Client: Which surface of the target, a STAS domain-containing protein from Methylophilaceae, does this nanobody cover?

Target sequence: MQIIQKEDAWHLSGDLVVKNITQVLDASKLLEMPANLQLDFAEVSEVDTSAISLILEFQRRAIQQHTQVIVLNVPDNLLSLMQLYGVETFIVRS

Starting nanobody: EVQLVESGGGLVQAGGSLRLSCVASGIAVEDHIMAWYRQPPGNERDWVATIYGDVLAYADSVKGRFTVSRDNAKNTLYLQMNSLEPEDTATYYCWDYNNDIWGQGTLVTVSS

Predicted starting complex, target first:
């Protein structure tokens, strides 16, 4: 599992699953959160419902800094999970 | 009691490679959020890479060129630096986030 920090984006790669989600959240504490963070899932291979918790926590951090998270390249199975749990409305996508 | 000691810095030509080491004592490096930072001459410390468990994070400026790794048996972090550029010239520090402890740093100079 890897995070690449760009100026306005965090690019995620590998798996986002229950066994690693806390480590991902903790490792991300050292990263700078830009205004309108672009959270990019293009290289994510496996997801479960814990990825929803990760998105919600990053959104909570963004709100505390008076900004927002924009989620990019959401895999179809993650989008289905977000719709199932009624959380797609927290992410600005058009 | 908690100590971090960096080594492996030196003078290298652009395009070259170096491997930095950070030997820890007083902690188990696999249990902490560990990071590499660098301070270019006359500038502030910049984050380079983080390792925690199986999670790696990198600054975009080093992606694909630098690799952070850990040898738990030696209680040592590594930073493998490839395709070095003059802009990589800095003092490199390892950092234990959990204890807020820094090493003394190792100087890397990349000449053109």
């Amino acid at each position: 599992m890897q995070i690449i920090q760009k100026e306005d984006a965090w690019h995620l790669s590998g798996d986002l699953v229950v066994k690693n989600i806390t480590q991902v959240l903790d490792a991300s504490k050292l990263l700078e959160m830009p205004a309108n963070l672009q959270l990019d899932f293009a290289e994510v291979s496996e997801v479960d419902t814990s990825a929803i918790s990760l998105i919600l926590e990053f959104q909570r951090r963004a709100i505390q800094q008076h900004t927002q998270v924009i989620v990019l390249n959401v895999p179809d199975n993650l989008l289905s999970l977000m719709q199932l749990y009624g959380v797609e409305t927290f992410i600005v996508r058009s | 009691e908690v100590q971090l000691v960096e080594s492996g810095g030196g003078l290298v030509q652009a395009g070259g490679s170096l491997r930095l080491s950070c030997v820890a004592s007083g902690i188990a490096v696999e249990d902490h959020i560990m990071a590499w930072y660098r301070q270019p001459p006359g500038n502030e410390r910049d984050w380079v890479a983080t390792i925690y468990g199986d999670v790696l994070a990198y600054a975009d400026s080093v992606k694909g060129r630098f690799t952070v790794s850990r040898d738990n048996a030696k209680n040592t972090l590594y930073l493998q630096m490839n395709s070095l550029e003059p802009e990589d010239t800095a003092t490199y520090y390892c950092w234990d986030y959990n204890n807020d402890i820094w090493g003394q740093g190792t100087l890397v100079t990349v000449s053109s």

Consultant: It covers the target's first strand, M1 to K6, a helix face from Q23 to L30, and the loop residue L31. The binder's L56, Y58 and D60 pair with the strand through backbone hydrogen bonds, while all three CDRs meet the helix. Numbering is sequential along each chain, with no antibody scheme. The structures and every shift in binding are computed predictions, not measurements.

Client: With that nanobody as the parent, what does Y58V in CDR2 do?

Consultant: It ranks far lower. The parent's tyrosine rests on target Q2 and I4, and its backbone bonds to I3 and Q5. With valine, no reliable pose emerges. The short, branched side chain may cover the strand poorly.

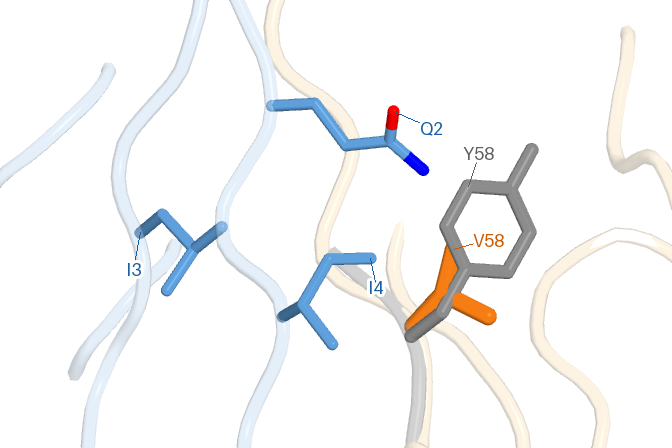
Y58V near target Q2, I3 and I4, with the old side chain gray, the new one orange and target residues blue. Here and below, any dashes link polar atoms that lie close in one sampled model; the discussion ignores those that don't recur across predictions.

Client: What about D54H, also in CDR2?

Consultant: That variant falls far down the ranking. D54 makes a backbone hydrogen bond to target Q23, whereas the histidine variant cannot be placed with confidence. The ring's bulk or the lost negative charge could be responsible.

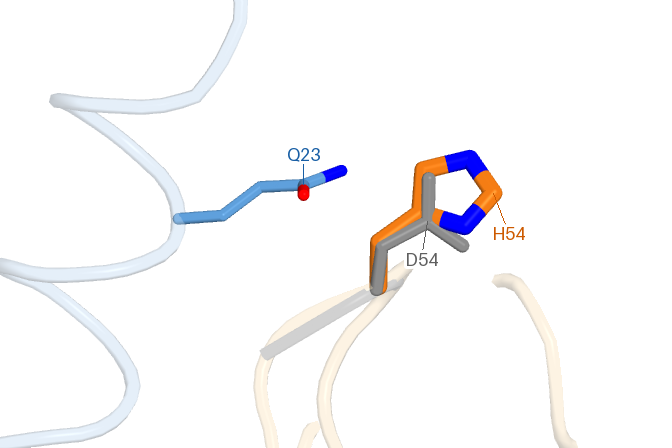
D54H laid onto the parent's pose, beside target Q23.

Client: And Y97N in CDR3?

Consultant: The mutation is predicted to be strongly deleterious. Y97 lies against target K29 and L30, and asparagine leaves the pose uncertain. A small polar group probably cannot replace a ring covering those long side chains.

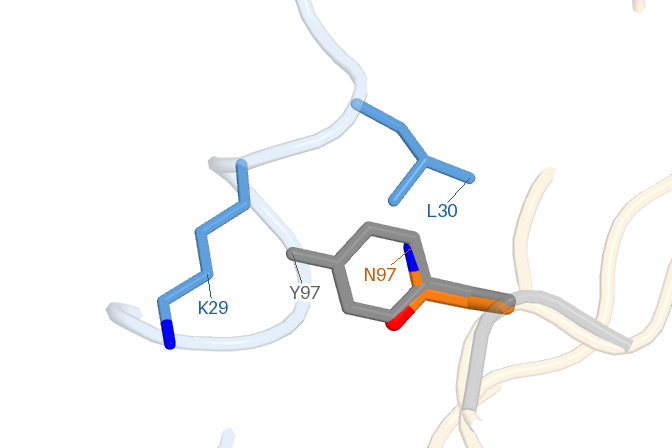
Y97N overlaid on the parent's pose, with target K29 and L30.

Client: How does D54E fare?

Consultant: It ranks higher and becomes the parent. The backbone hydrogen bond to target Q23 persists, so the contacts don't explain the gain. Since glutamate keeps the charge that histidine removes, an acid may suit this spot.

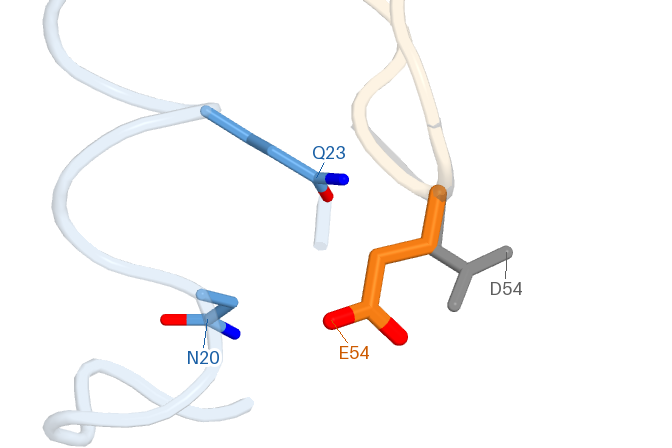
D54E with target N20 and Q23.

Client: What happens with Y52F in CDR2?

Consultant: This variant ranks much lower. Y52 sits against target Q23 and D26, and phenylalanine yields no dependable pose. Only the hydroxyl is removed, so it presumably matters beside these polar residues, although no hydrogen bond from it to the target is evident.

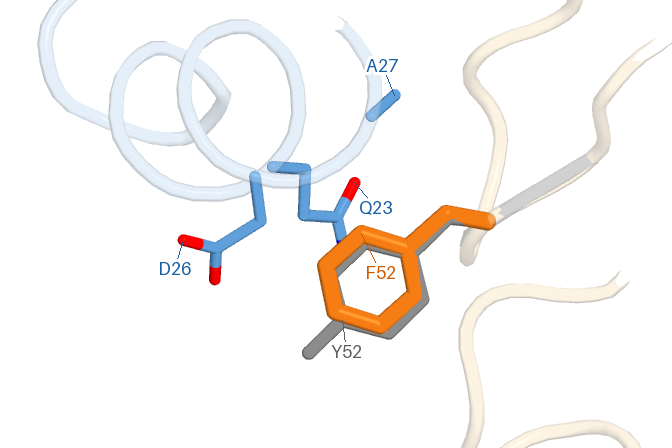
Y52F superimposed on the parent's pose, near target Q23, D26 and A27.

Client: And next door, G53D?

Consultant: It is predicted to be highly deleterious. The glycine only grazes target Q23, yet aspartate makes the binding mode uncertain. The loop may need glycine's backbone freedom, or lack room for a side chain.

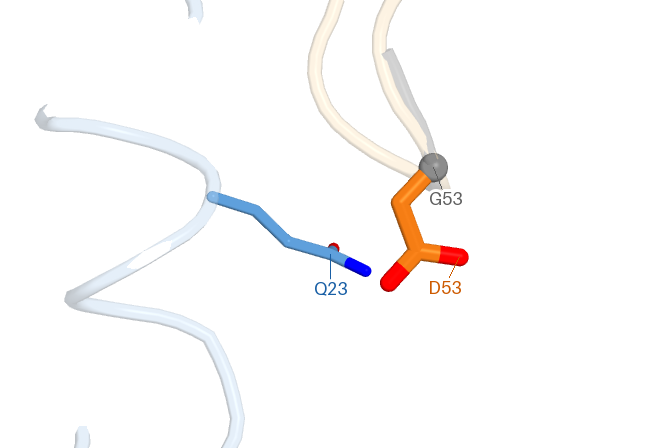
G53D laid onto the parent's pose, by target Q23.

Client: What does A59T do in CDR2?

Consultant: It is predicted to be beneficial and is carried forward. Both alanine and threonine just brush target Q5, but the binder's D60 gains contact with target I4. Threonine favors extended backbones, so it may steady the segment that pairs with the strand.

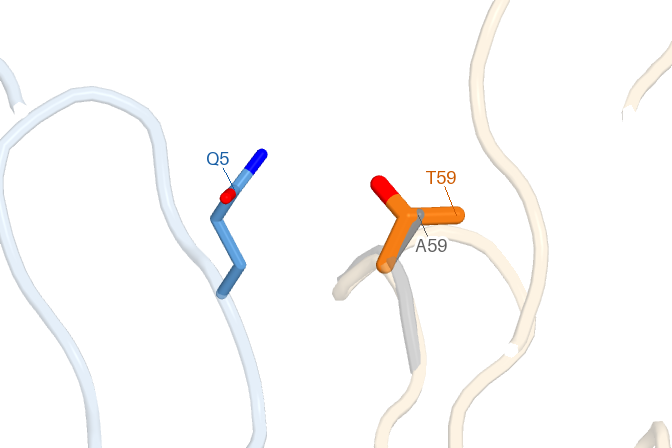
A59T beside target Q5.

Client: How about T50L in CDR2?

Consultant: The variant ranks higher, making it the new parent. Threonine touches target A27 and L30, and leucine extends that to L31. The binder's I33 and Y52 also gain target A27, and W47 gains L30, although V55 loses M1. A larger nonpolar side chain seems to fill this hydrophobic patch better.

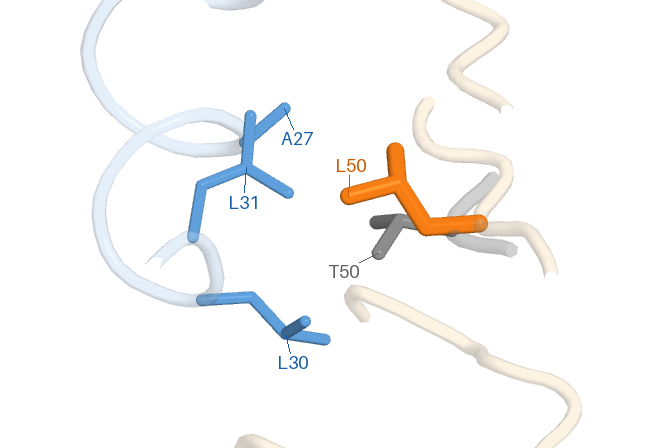
T50L with target A27, L30 and L31.

Client: What is the prediction for I33Y in CDR1?

Consultant: It ranks far below the parent. Isoleucine contacts target D26, A27 and L30, while tyrosine adds a hydrogen bond to D26 but gives up L30. Elsewhere, the binder's W47, Y52 and Y97 lose target L30, A27 and K29, respectively. The new bond apparently cannot pay for the looser packing.

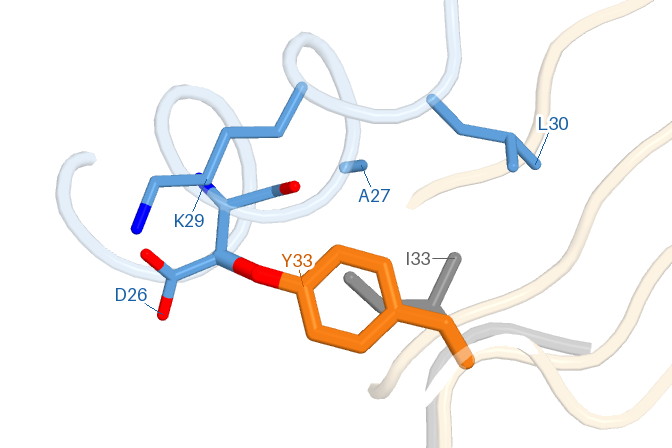
I33Y near target D26, A27, K29 and L30.

Client: And A57L in CDR2?

Consultant: It is predicted to be severely deleterious. Alanine nestles against target I3, and with leucine no convincing pose is found. There is probably little spare room in the middle of the strand pairing.

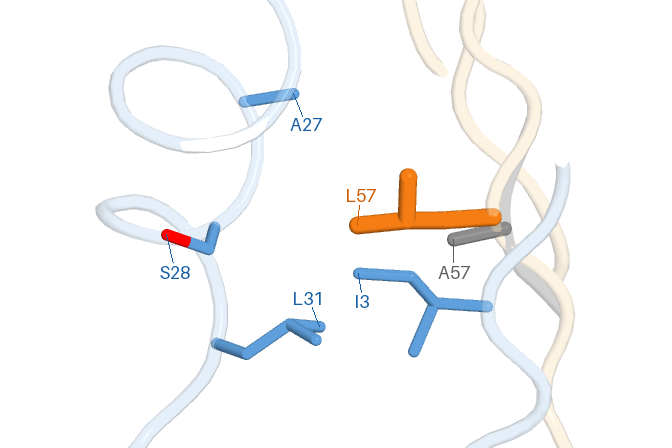
A57L with target I3, A27, S28 and L31.

Client: What does Y58Q do?

Consultant: It is predicted to be neutral, so tyrosine stays. Glutamine loses target Q2 but keeps the contact with I4 and the backbone bonds to I3 and Q5. The aromatic ring therefore looks dispensable.

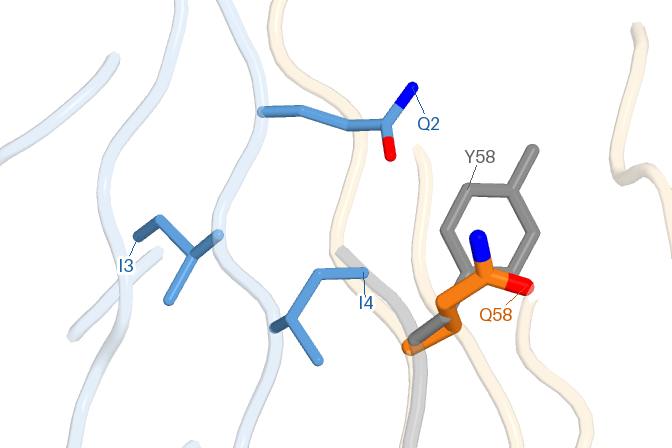
Y58Q beside target Q2, I3 and I4.

Client: How does Y97L compare with the parent?

Consultant: It ranks much lower. Leucine holds on to target L30 but loses K29. Taken with asparagine, this suggests that tyrosine's broad ring matters and that hydrophobicity alone is insufficient.

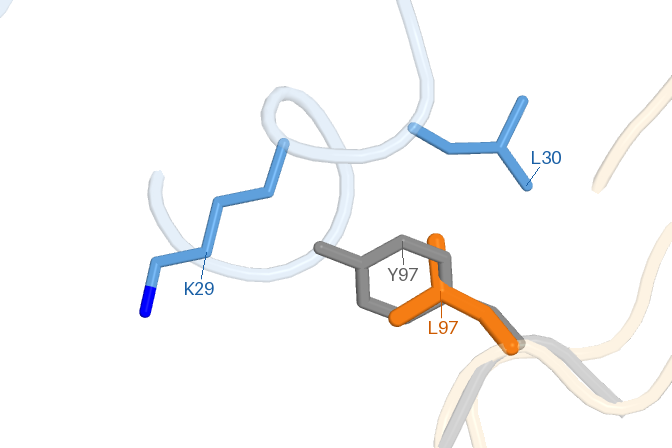
Y97L with target K29 and L30.

Client: What about G53L?

Consultant: The ranking drops steeply. Glycine's faint touch on target Q23 disappears, leucine finds no lasting contact, and the binder shifts position. An acidic and a nonpolar replacement both fare badly, which points to a need for glycine itself.

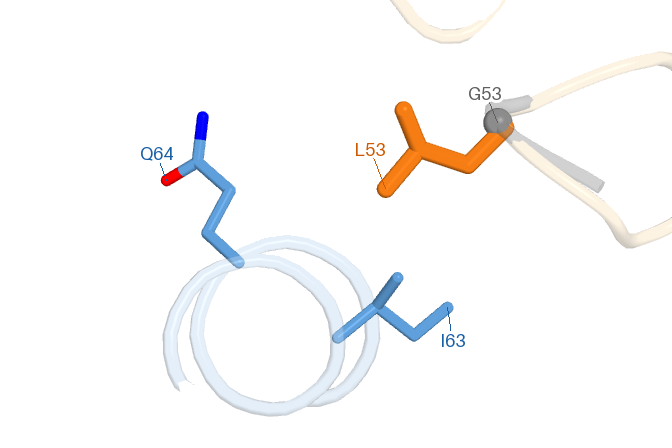
G53L with the old binder laid onto the new pose, near target I63 and Q64.

Client: And Y58M?

Consultant: It ranks about level with the parent, which is retained. Like glutamine, methionine gives up target Q2 while preserving the I4 contact and the backbone bonds to I3 and Q5. Both reach farther than valine and lack its branch next to the backbone, which may explain their tolerance, though the valine variant has an earlier parent.

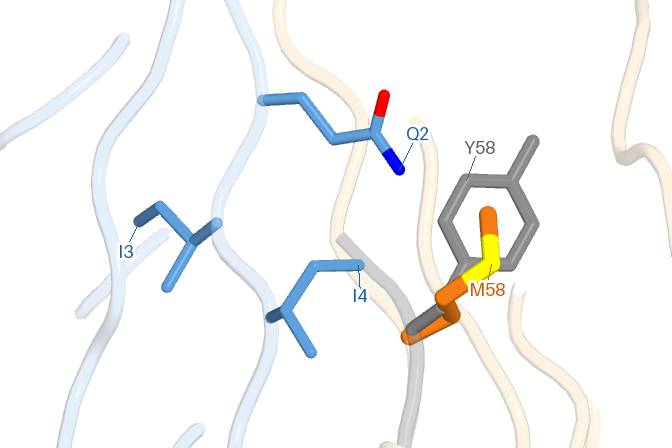
Y58M near target Q2, I3 and I4.

Client: What comes of Y52K?

Consultant: The mutation is predicted to be strongly deleterious. In this parent, Y52 covers target Q23, D26 and A27. Lysine could in principle pair with D26, but no trustworthy pose appears. Given the phenylalanine result, the site seems to want ring and hydroxyl together.

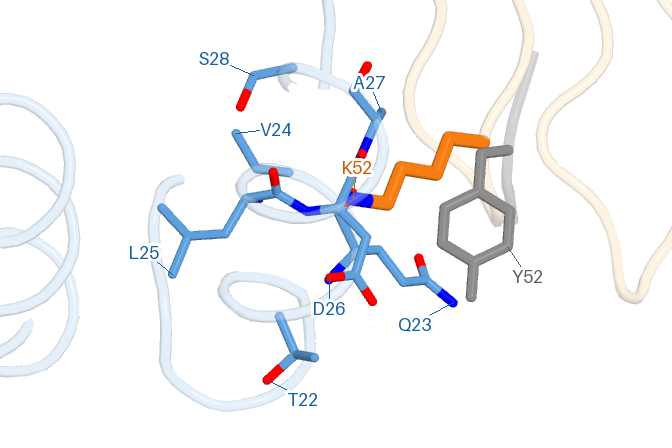
Y52K overlaid on the parent's pose, along target T22 to S28.

Client: How does A35K in CDR1 do?

Consultant: It ranks far lower. Alanine scarcely reaches target L30, whereas lysine hydrogen-bonds to that residue's backbone. However, the binder's I33, W47 and L50 lose target A27, L30 and L31, respectively. The long, charged side chain probably disturbs the hydrophobic cluster.

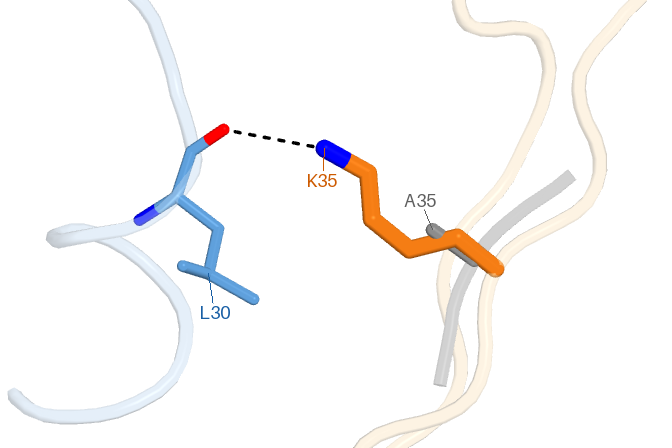
A35K beside target L30.

Client: And L50Y?

Consultant: This variant lands far below the parent. Leucine fits against target A27, L30 and L31, while tyrosine leaves the pose unresolved. The space that takes leucine in place of threonine is likely too tight for a rigid ring with a polar tip.

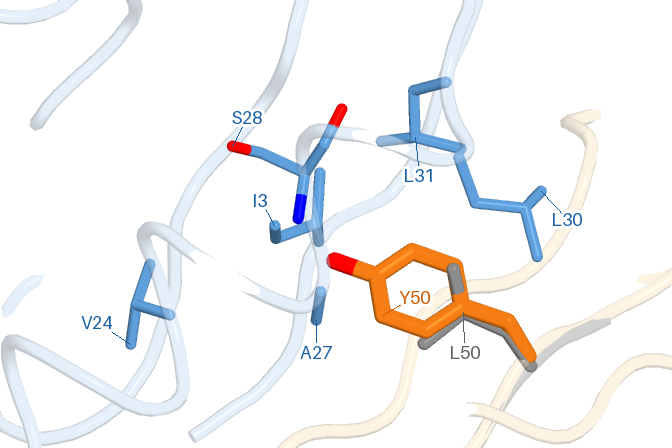
L50Y superimposed on the parent's pose, with target I3, V24, A27, S28, L30 and L31.

Client: Which design is best overall?

Consultant: The one combining D54E, A59T and T50L. It ranks far higher than the starting nanobody, and its interface is predicted with confidence.

Final sequence: EVQLVESGGGLVQAGGSLRLSCVASGIAVEDHIMAWYRQPPGNERDWVALIYGEVLAYTDSVKGRFTVSRDNAKNTLYLQMNSLEPEDTATYYCWDYNNDIWGQGTLVTVSS

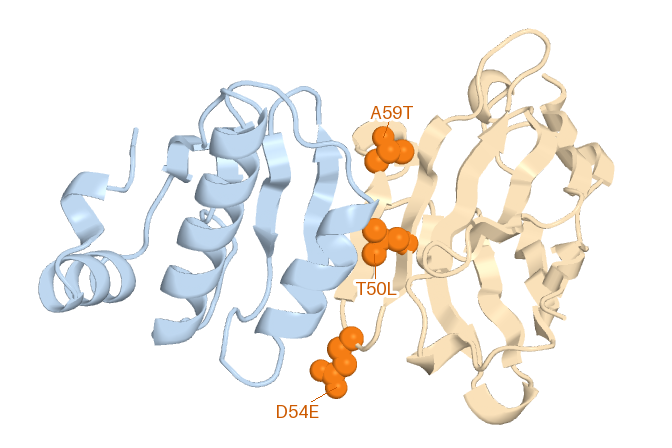
The whole final complex, with the target pale blue, the binder pale orange and side chains that differ from the start as orange spheres.

Client: So what does this target want from a binder?

Consultant: The predictions favor backbone pairing with its first strand, through binder positions 56, 58 and 60, together with close packing on its helix. Along that pairing they favor a small alanine at 57, a longer side chain such as tyrosine, glutamine or methionine at 58, and threonine at 59.

Around target A27, L30 and L31, they favor a snug hydrophobic cluster of the binder's I33, W47, L50 and W95, though neither tryptophan is varied here. Tyrosine is preferred at binder position 52, against target Q23 and D26, and at 97, across K29 and L30. Near target Q23, the binder does best with glycine at 53 and glutamate at 54.

They disfavor added bulk at binder positions 35, 53 and 57, tyrosine at 33 or 50, histidine at 54 and valine at 58. They also weigh against gaining a hydrogen bond at the expense of the packing around target L30.